Engineer: The target is a DUF2288 domain-containing protein from Gammaproteobacteria: MYKENHGESNLNLIMNEENLTTRQRFEKELGQISFQELQKFFAKGMMIMVSDQLPIIDVAMSLHDDDVQQIQQWIDDEQVVRAHDEHAKEWVVSRTEFNAVTVAPWVLVQEIHNEE

The starting design is an 84-residue minibinder: MTEEELKRIIERVLKEYGIKEYEIEVILVPEMVLIYVLLPGPRVVALLNYEREKLTEEAVRRDFREQLLEFLREEAEEELLNNN

A model of the two together, with the target as the first chain:
Amino acid sequence: MYKENHGESNLNLIMNEENLTTRQRFEKELGQISFQELQKFFAKGMMIMVSDQLPIIDVAMSLHDDDVQQIQQWIDDEQVVRAHDEHAKEWVVSRTEFNAVTVAPWVLVQEIHNEE
Amino acid sequence: MTEEELKRIIERVLKEYGIKEYEIEVILVPEMVLIYVLLPGPRVVALLNYEREKLTEEAVRRDFREQLLEFLREEAEEELLNNN
Repeated sequence: MYKENHGESNLNLIMNEENLTTRQRFEKELGQISFQELQKFFAKGMMIMVSDQLPIIDVAMSLHDDDVQQIQQWIDDEQVVRAHDEHAKEWVVSRTEFNAVTVAPWVLVQEIHNEE
Repeated sequence: MTEEELKRIIERVLKEYGIKEYEIEVILVPEMVLIYVLLPGPRVVALLNYEREKLTEEAVRRDFREQLLEFLREEAEEELLNNN
């Protein structure tokens, strides 16, 4: 019996790590991380805060695609902000954790809140 | 301990190793102290975190020296690989 699905049981993916969209790659890379683990990025000035009101993956996509107009709008609205010392002071005290995704050389973060 | 005192401790260790270009940032909050030490690049040499009540001059000196030595060892290993 000849079988088209020979060794290709992952054919619906087709060795599909090569075929992930950029968005799918960011979604796969998105992870929860503490400020302690991000301190190296913070010290280098590479940590960017994303407002709770924005989907972090949408911001990652705009940054990746060099959508300057959209990024500038978010910056003007204070919805995308580079992290600085006053943020770190709060994060240390609160032991803040983040959802984070890397868009080299930046790390985009959103604070994880237990708000209801 | 003050930010100035902490920087002097770090600078003294840096001087022991002949390092003249660096940046030290100290973040003081009521309960915690964070210290970042960078070389040009930027390259992070050390990240030090302390609760204020556990902060001592000897702990800072010891911990920074350990992280600096590890950093320098890693750089020396990279130089050897690049020469091969």

Where do they meet?

Analyst: Three binder strands lie against a helical patch of the target. The patch mixes nonpolar F35, F42, A43, A88, V92 and V93 with polar Q39, acidic D85 and basic K40, K44 and K89. Every structure and binding effect here is computed rather than measured. Each variant is built on, and compared with, the best design so far, the incumbent.

Engineer: What does P42A do, in a binder loop?

Analyst: It is predicted to bind far more weakly. The proline rests against target K44, and with alanine there is no reliable model of the complex. Proline restricts the backbone, so it may hold this loop in a shape that suits the target.

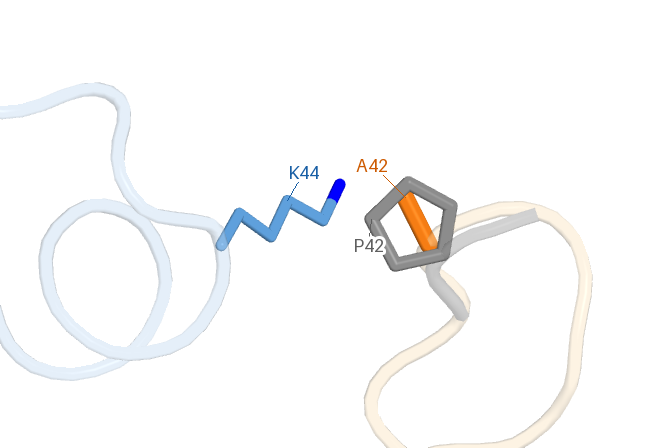
P42A is overlaid on the earlier pose, with the old side chain gray, the new one orange and target K44 blue. The close-ups each come from a single predicted structure, whose polar contacts are dashed; the description keeps to bonds found in a majority of the models.

Engineer: And E25R/I27V, on the first strand?

Analyst: The pair is predicted to improve binding and becomes the incumbent. Binder E25 puts a negative charge beside target D85, whereas arginine forms a salt bridge with D85 and a hydrogen bond to the backbone of target A43. At position 27, valine keeps isoleucine's contacts with target D85 and K89 but loses F42. Turning repulsion into attraction is a plausible cause, though neither mutation is tested alone.

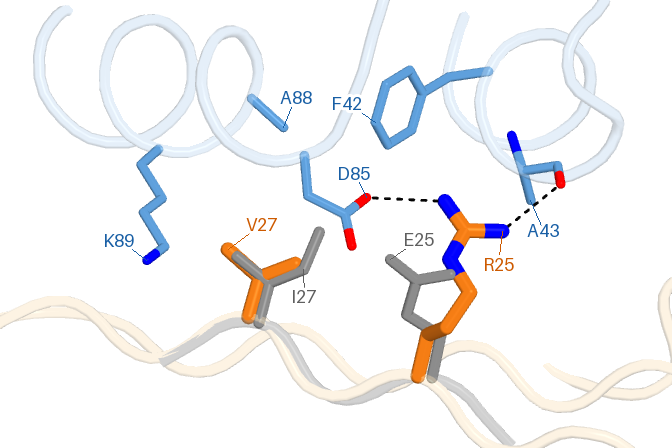
E25R/I27V is shown with target F42, A43, D85 and K89.

Engineer: What about V29K, further along that strand?

Analyst: Predicted binding is much weaker. Binder V29 sits against target K89, V92 and V93, while the lysine variant cannot be placed with confidence. A positive charge probably fits poorly between two valines and another lysine.

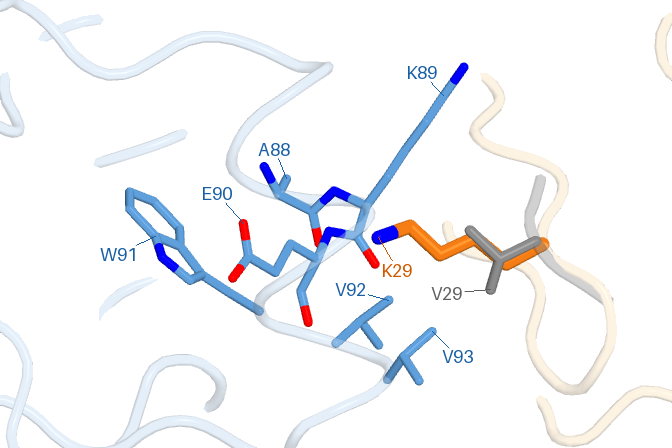
V29K is overlaid on the earlier pose near target K89, V92 and V93.

Engineer: How does M32D/V44R fare, across the second and third strands?

Analyst: It is predicted to impair binding severely. Binder M32 touches target V92, and binder V44 lies against target K40 and K44. The variant has no dependable bound structure. Aspartate beside a nonpolar group and arginine beside lysines could each be costly, but their effects cannot be separated.

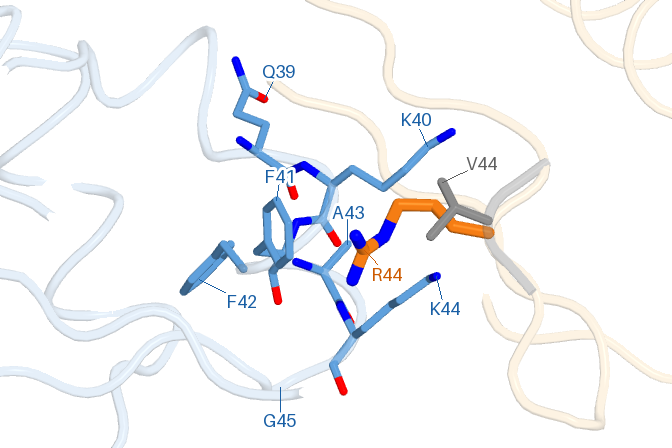
V44R is overlaid on the earlier pose near target K40, A43 and K44.

Engineer: And N49Y, on the third strand?

Analyst: This variant is expected to bind far more weakly. The asparagine hydrogen-bonds to target Q39, and tyrosine leaves the binder's placement uncertain. The ring may be too large to preserve that polar contact.

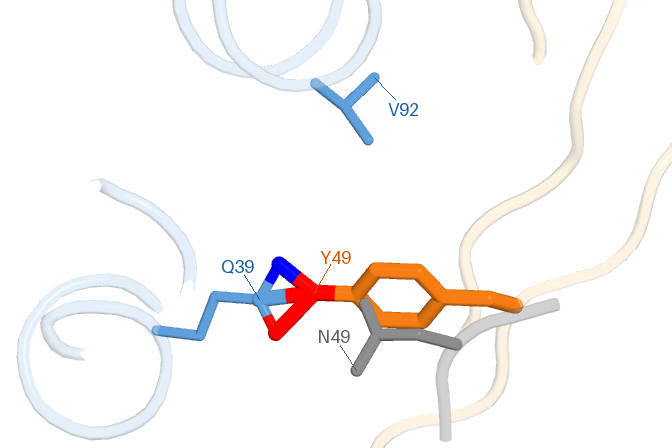
N49Y is shown with target Q39 and V92.

Engineer: What about L47V, on the same strand?

Analyst: It is predicted to bind far more tightly, and joins E25R/I27V in the incumbent. Leucine contacts target Q39 and K40, while valine contacts only Q39. That alone does not explain the gain. Valine's branched shape favors strands, and its smaller size may let the surfaces settle together.

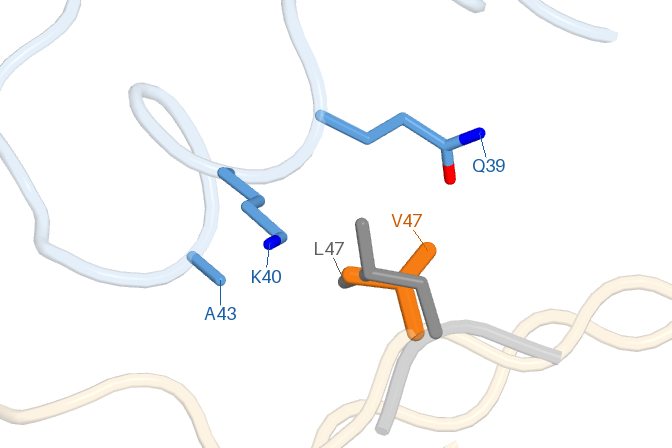
L47V is shown with target Q39, K40 and A43.

Engineer: What happens with L34V/N49R?

Analyst: Binding is predicted to weaken sharply. On the second strand, valine retains leucine's contact with target V92. Arginine gives up the hydrogen bond to target Q39, instead lying against V92 and bonding to its backbone. The lost Q39 bond or the smaller side chain at 34 may outweigh these new contacts.

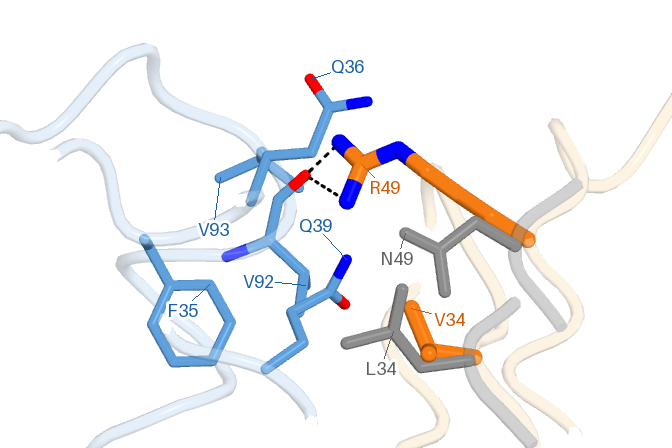
L34V/N49R is shown with target F35, Q39 and V92.

Engineer: And V29D/M32N?

Analyst: The prediction is a large loss of binding. In the incumbent, V29 meets target K89 and M32 meets target V92. With both made polar, no trustworthy complex emerges. Lost nonpolar packing is a likely reason, though this pair cannot apportion the blame.

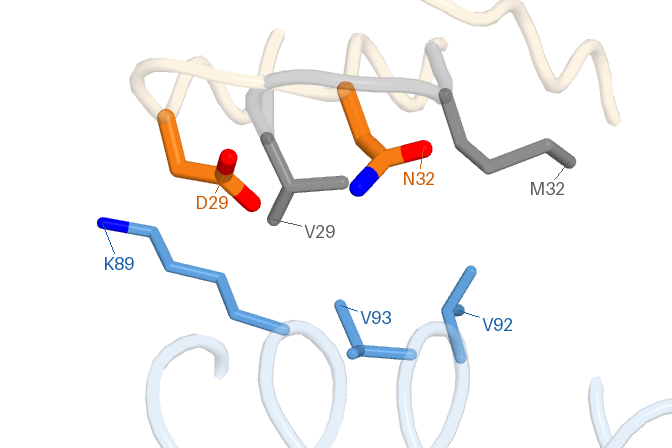
V29D/M32N is shown with target K89, V92 and V93.

Engineer: How about V27H?

Analyst: It is predicted to bind much more weakly. The valine leans on target K89, and the histidine variant has no well-defined placement. A bulkier, more polar ring may suit this spot less than a compact aliphatic group does.

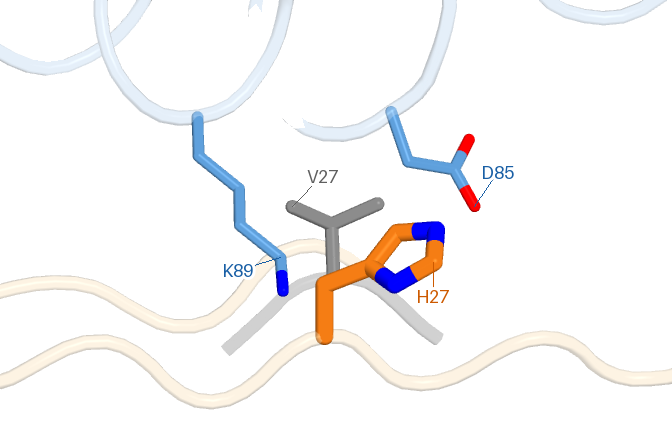
V27H is shown with target D85 and K89.

Engineer: What does Y36L do, on the second strand?

Analyst: It is predicted to improve binding, so the incumbent becomes E25R/I27V/Y36L/L47V. Tyrosine touches target Q39, F42 and A43 and hydrogen-bonds to Q39. Leucine keeps only F42 and A43, but contacts appear elsewhere: binder V27 with target A88, binder E31 with target V93, and binder L34 with target F35. The smaller side chain seems to let the whole sheet fit better, which may be worth more than the hydrogen bond.

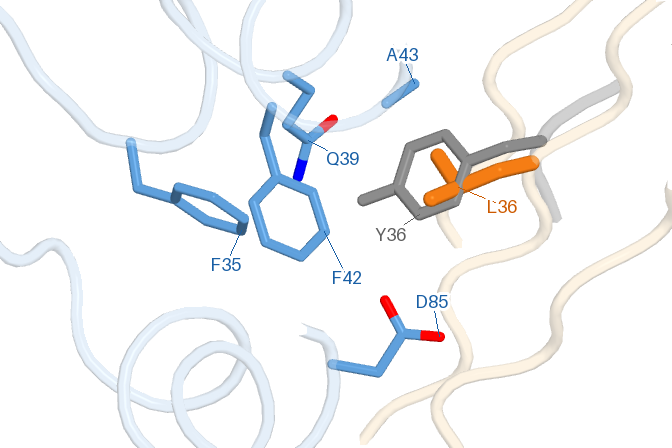
Y36L is shown with target F35, Q39, F42 and A43.

Engineer: And M32L?

Analyst: The variant is predicted to bind more weakly. Leucine keeps methionine's contact with target V92 and adds V93, but binder E31 loses its own contact with V93. Flexible methionine may accommodate its neighbors better than branched leucine.

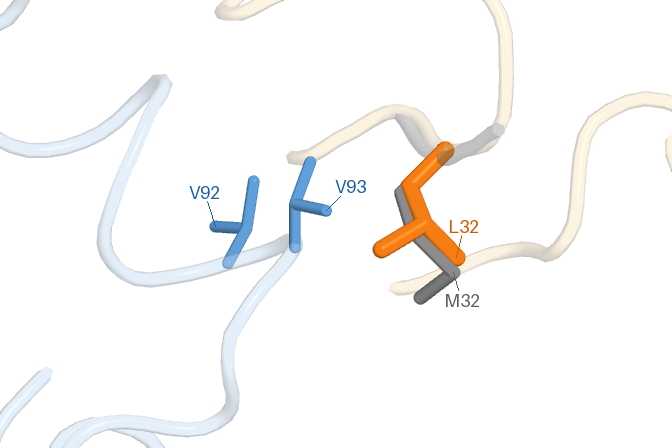
M32L is shown with target V92 and V93.

Engineer: What about M32W/V47S?

Analyst: Together they are predicted to impair binding greatly. Binder M32 and V47 cover target V92 and Q39 respectively, and the variant's contacts are too uncertain to read. Tryptophan may crowd its site, and serine offers less packing and less support for a strand. Either could be responsible.

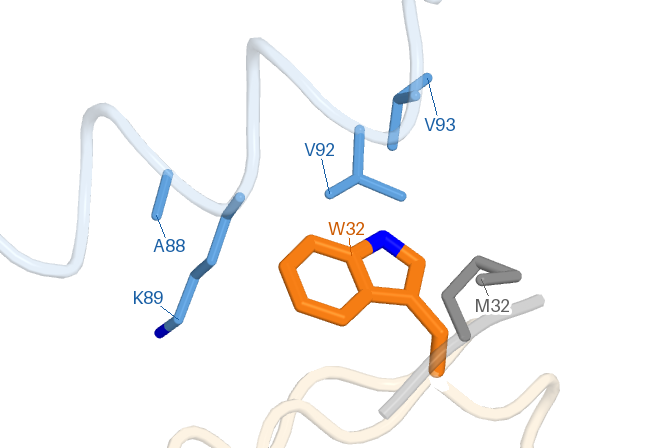
M32W is shown with target A88, K89, V92 and V93.

Engineer: How does L34R fare?

Analyst: Much weaker binding is predicted. Binder L34 now nestles against target F35 and V92, and arginine yields no credible bound arrangement. Burying a charge against those nonpolar groups is probably expensive.

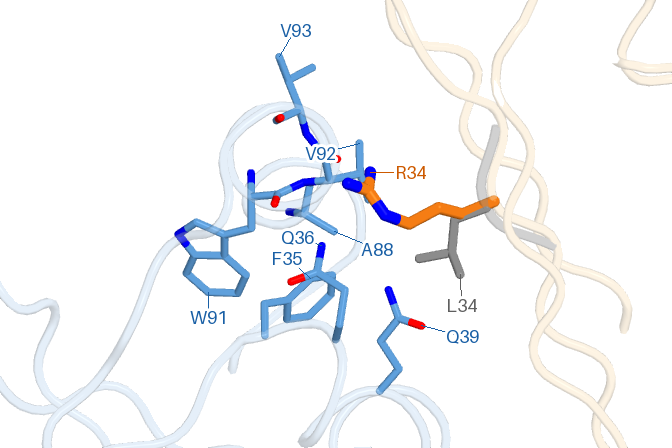
L34R is overlaid on the earlier pose near target F35, Q39 and V92.

Engineer: And L34S?

Analyst: It too is predicted to bind far more weakly, with no settled placement. Serine is uncharged but short and polar, so it presumably cannot replace leucine's packing against target F35 and V92.

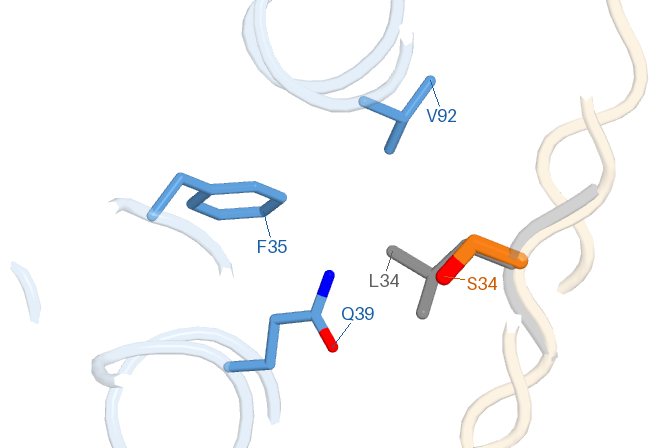
L34S is overlaid on the earlier pose near target F35, Q39 and V92.

Engineer: What happens with R25K/L38I?

Analyst: The pair is predicted to impair binding heavily. Lysine keeps the salt bridge to target D85 but lacks arginine's hydrogen bond to the backbone of target A43. Isoleucine, on the second strand, touches A43 as leucine does, while binder V27 loses contact with D85. Arginine's ability to engage two partners may matter, as may leucine's shape, but the pair does not distinguish them.

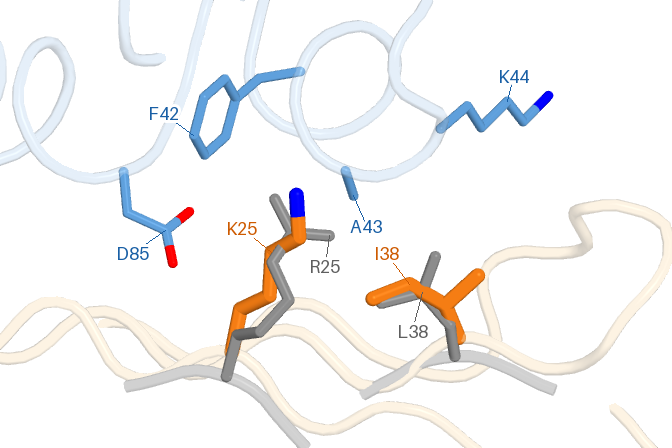
R25K/L38I is shown with target A43, K44 and D85.

Engineer: What about L34Y?

Analyst: Predicted binding falls steeply. Where leucine fits against target F35 and V92, tyrosine gives no reliable complex. Its ring offers nonpolar surface, so the trouble may be its length, rigidity or hydroxyl group.

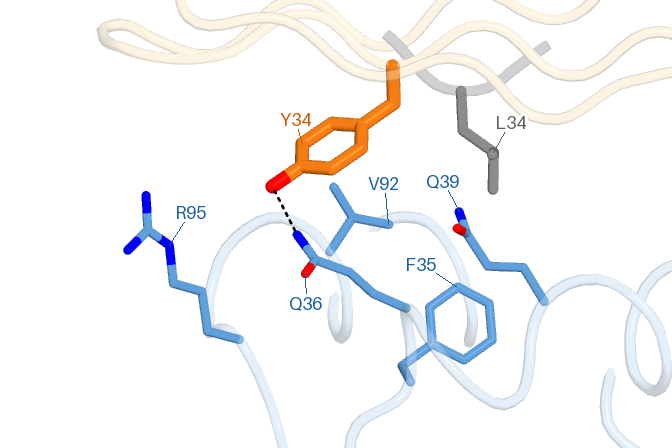
L34Y is shown with target F35, Q39 and V92.

Engineer: And L34K?

Analyst: It is expected to bind much more weakly, and its placement is again unresolved. Like arginine, lysine would bring a charge to target F35 and V92. The variants at this position suggest that both leucine's size and its nonpolar character count.

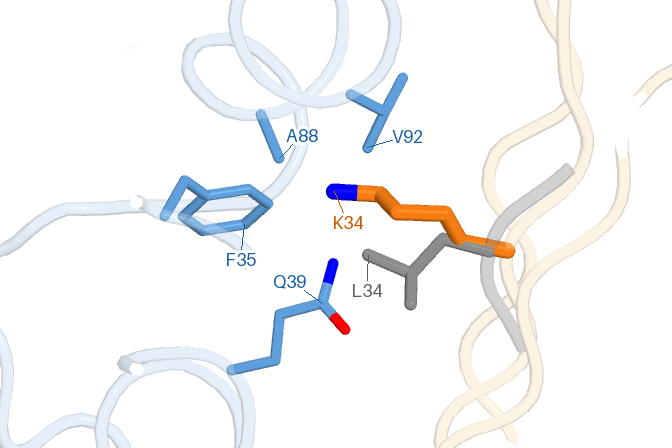
L34K is overlaid on the earlier pose near target F35, A88 and V92.

Engineer: What does V29D do alone?

Analyst: It is predicted to impair binding severely, even without M32N. The valine rests on target K89, and although aspartate could in principle pair with that lysine, no convincing complex results. Since lysine at 29 also fares badly, the useful contact is probably with the hydrocarbon stem of K89.

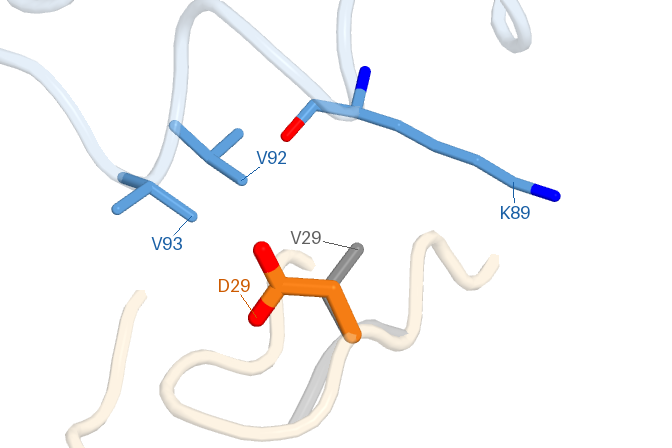
V29D is overlaid on the earlier pose near target K89, V92 and V93.

Engineer: And L38F?

Analyst: This variant is predicted to bind far more weakly. The leucine sits against target A43, and phenylalanine leaves the bound structure in doubt. So close to the target's helix, there may be no room for a rigid ring.

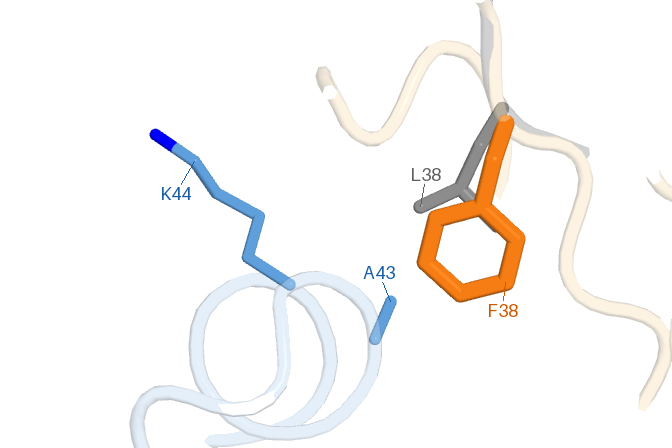
L38F is overlaid on the earlier pose near target A43 and K44.

Engineer: Which design comes out best overall?

Analyst: E25R/I27V/Y36L/L47V, which has a confidently modelled interface and is predicted to bind far more tightly than the start. Its sequence is: MTEEELKRIIERVLKEYGIKEYEIRVVLVPEMVLILVLLPGPRVVAVLNYEREKLTEEAVRRDFREQLLEFLREEAEEELLNNN

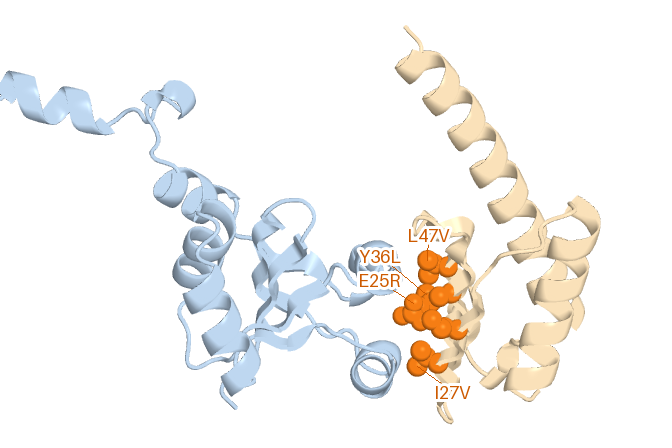
The final complex shows the target in pale blue and the binder in pale orange, with side chains that differ from the start as orange spheres.

Engineer: So what does this target want from a binder?

Analyst: The predictions favor a sheet of modestly sized nonpolar side chains. Binder L34 meets target F35 and V92, binder L36 meets target F42 and A43, and binder L38 also rests on A43. Binder V27 and V29 lie along target K89, and flexible M32 covers target V92. Smaller is favored at two positions: leucine over tyrosine at 36, and valine over leucine at 47, beside target Q39.

Around that face, the favored design has arginine at 25 to engage target D85 and the A43 backbone, asparagine at 49 to bond with Q39, and binder P42 and V44 against target K44. The evidence for positions 25 and 44 comes only from paired mutations.

The predictions argue against charge at binder positions 29 and 34, serine at 34, alanine in place of the loop proline, and aromatic rings at 27, 34, 38 and 49. They also caution against judging a side chain by the contacts it adds, since the fit of the whole sheet appears to matter more.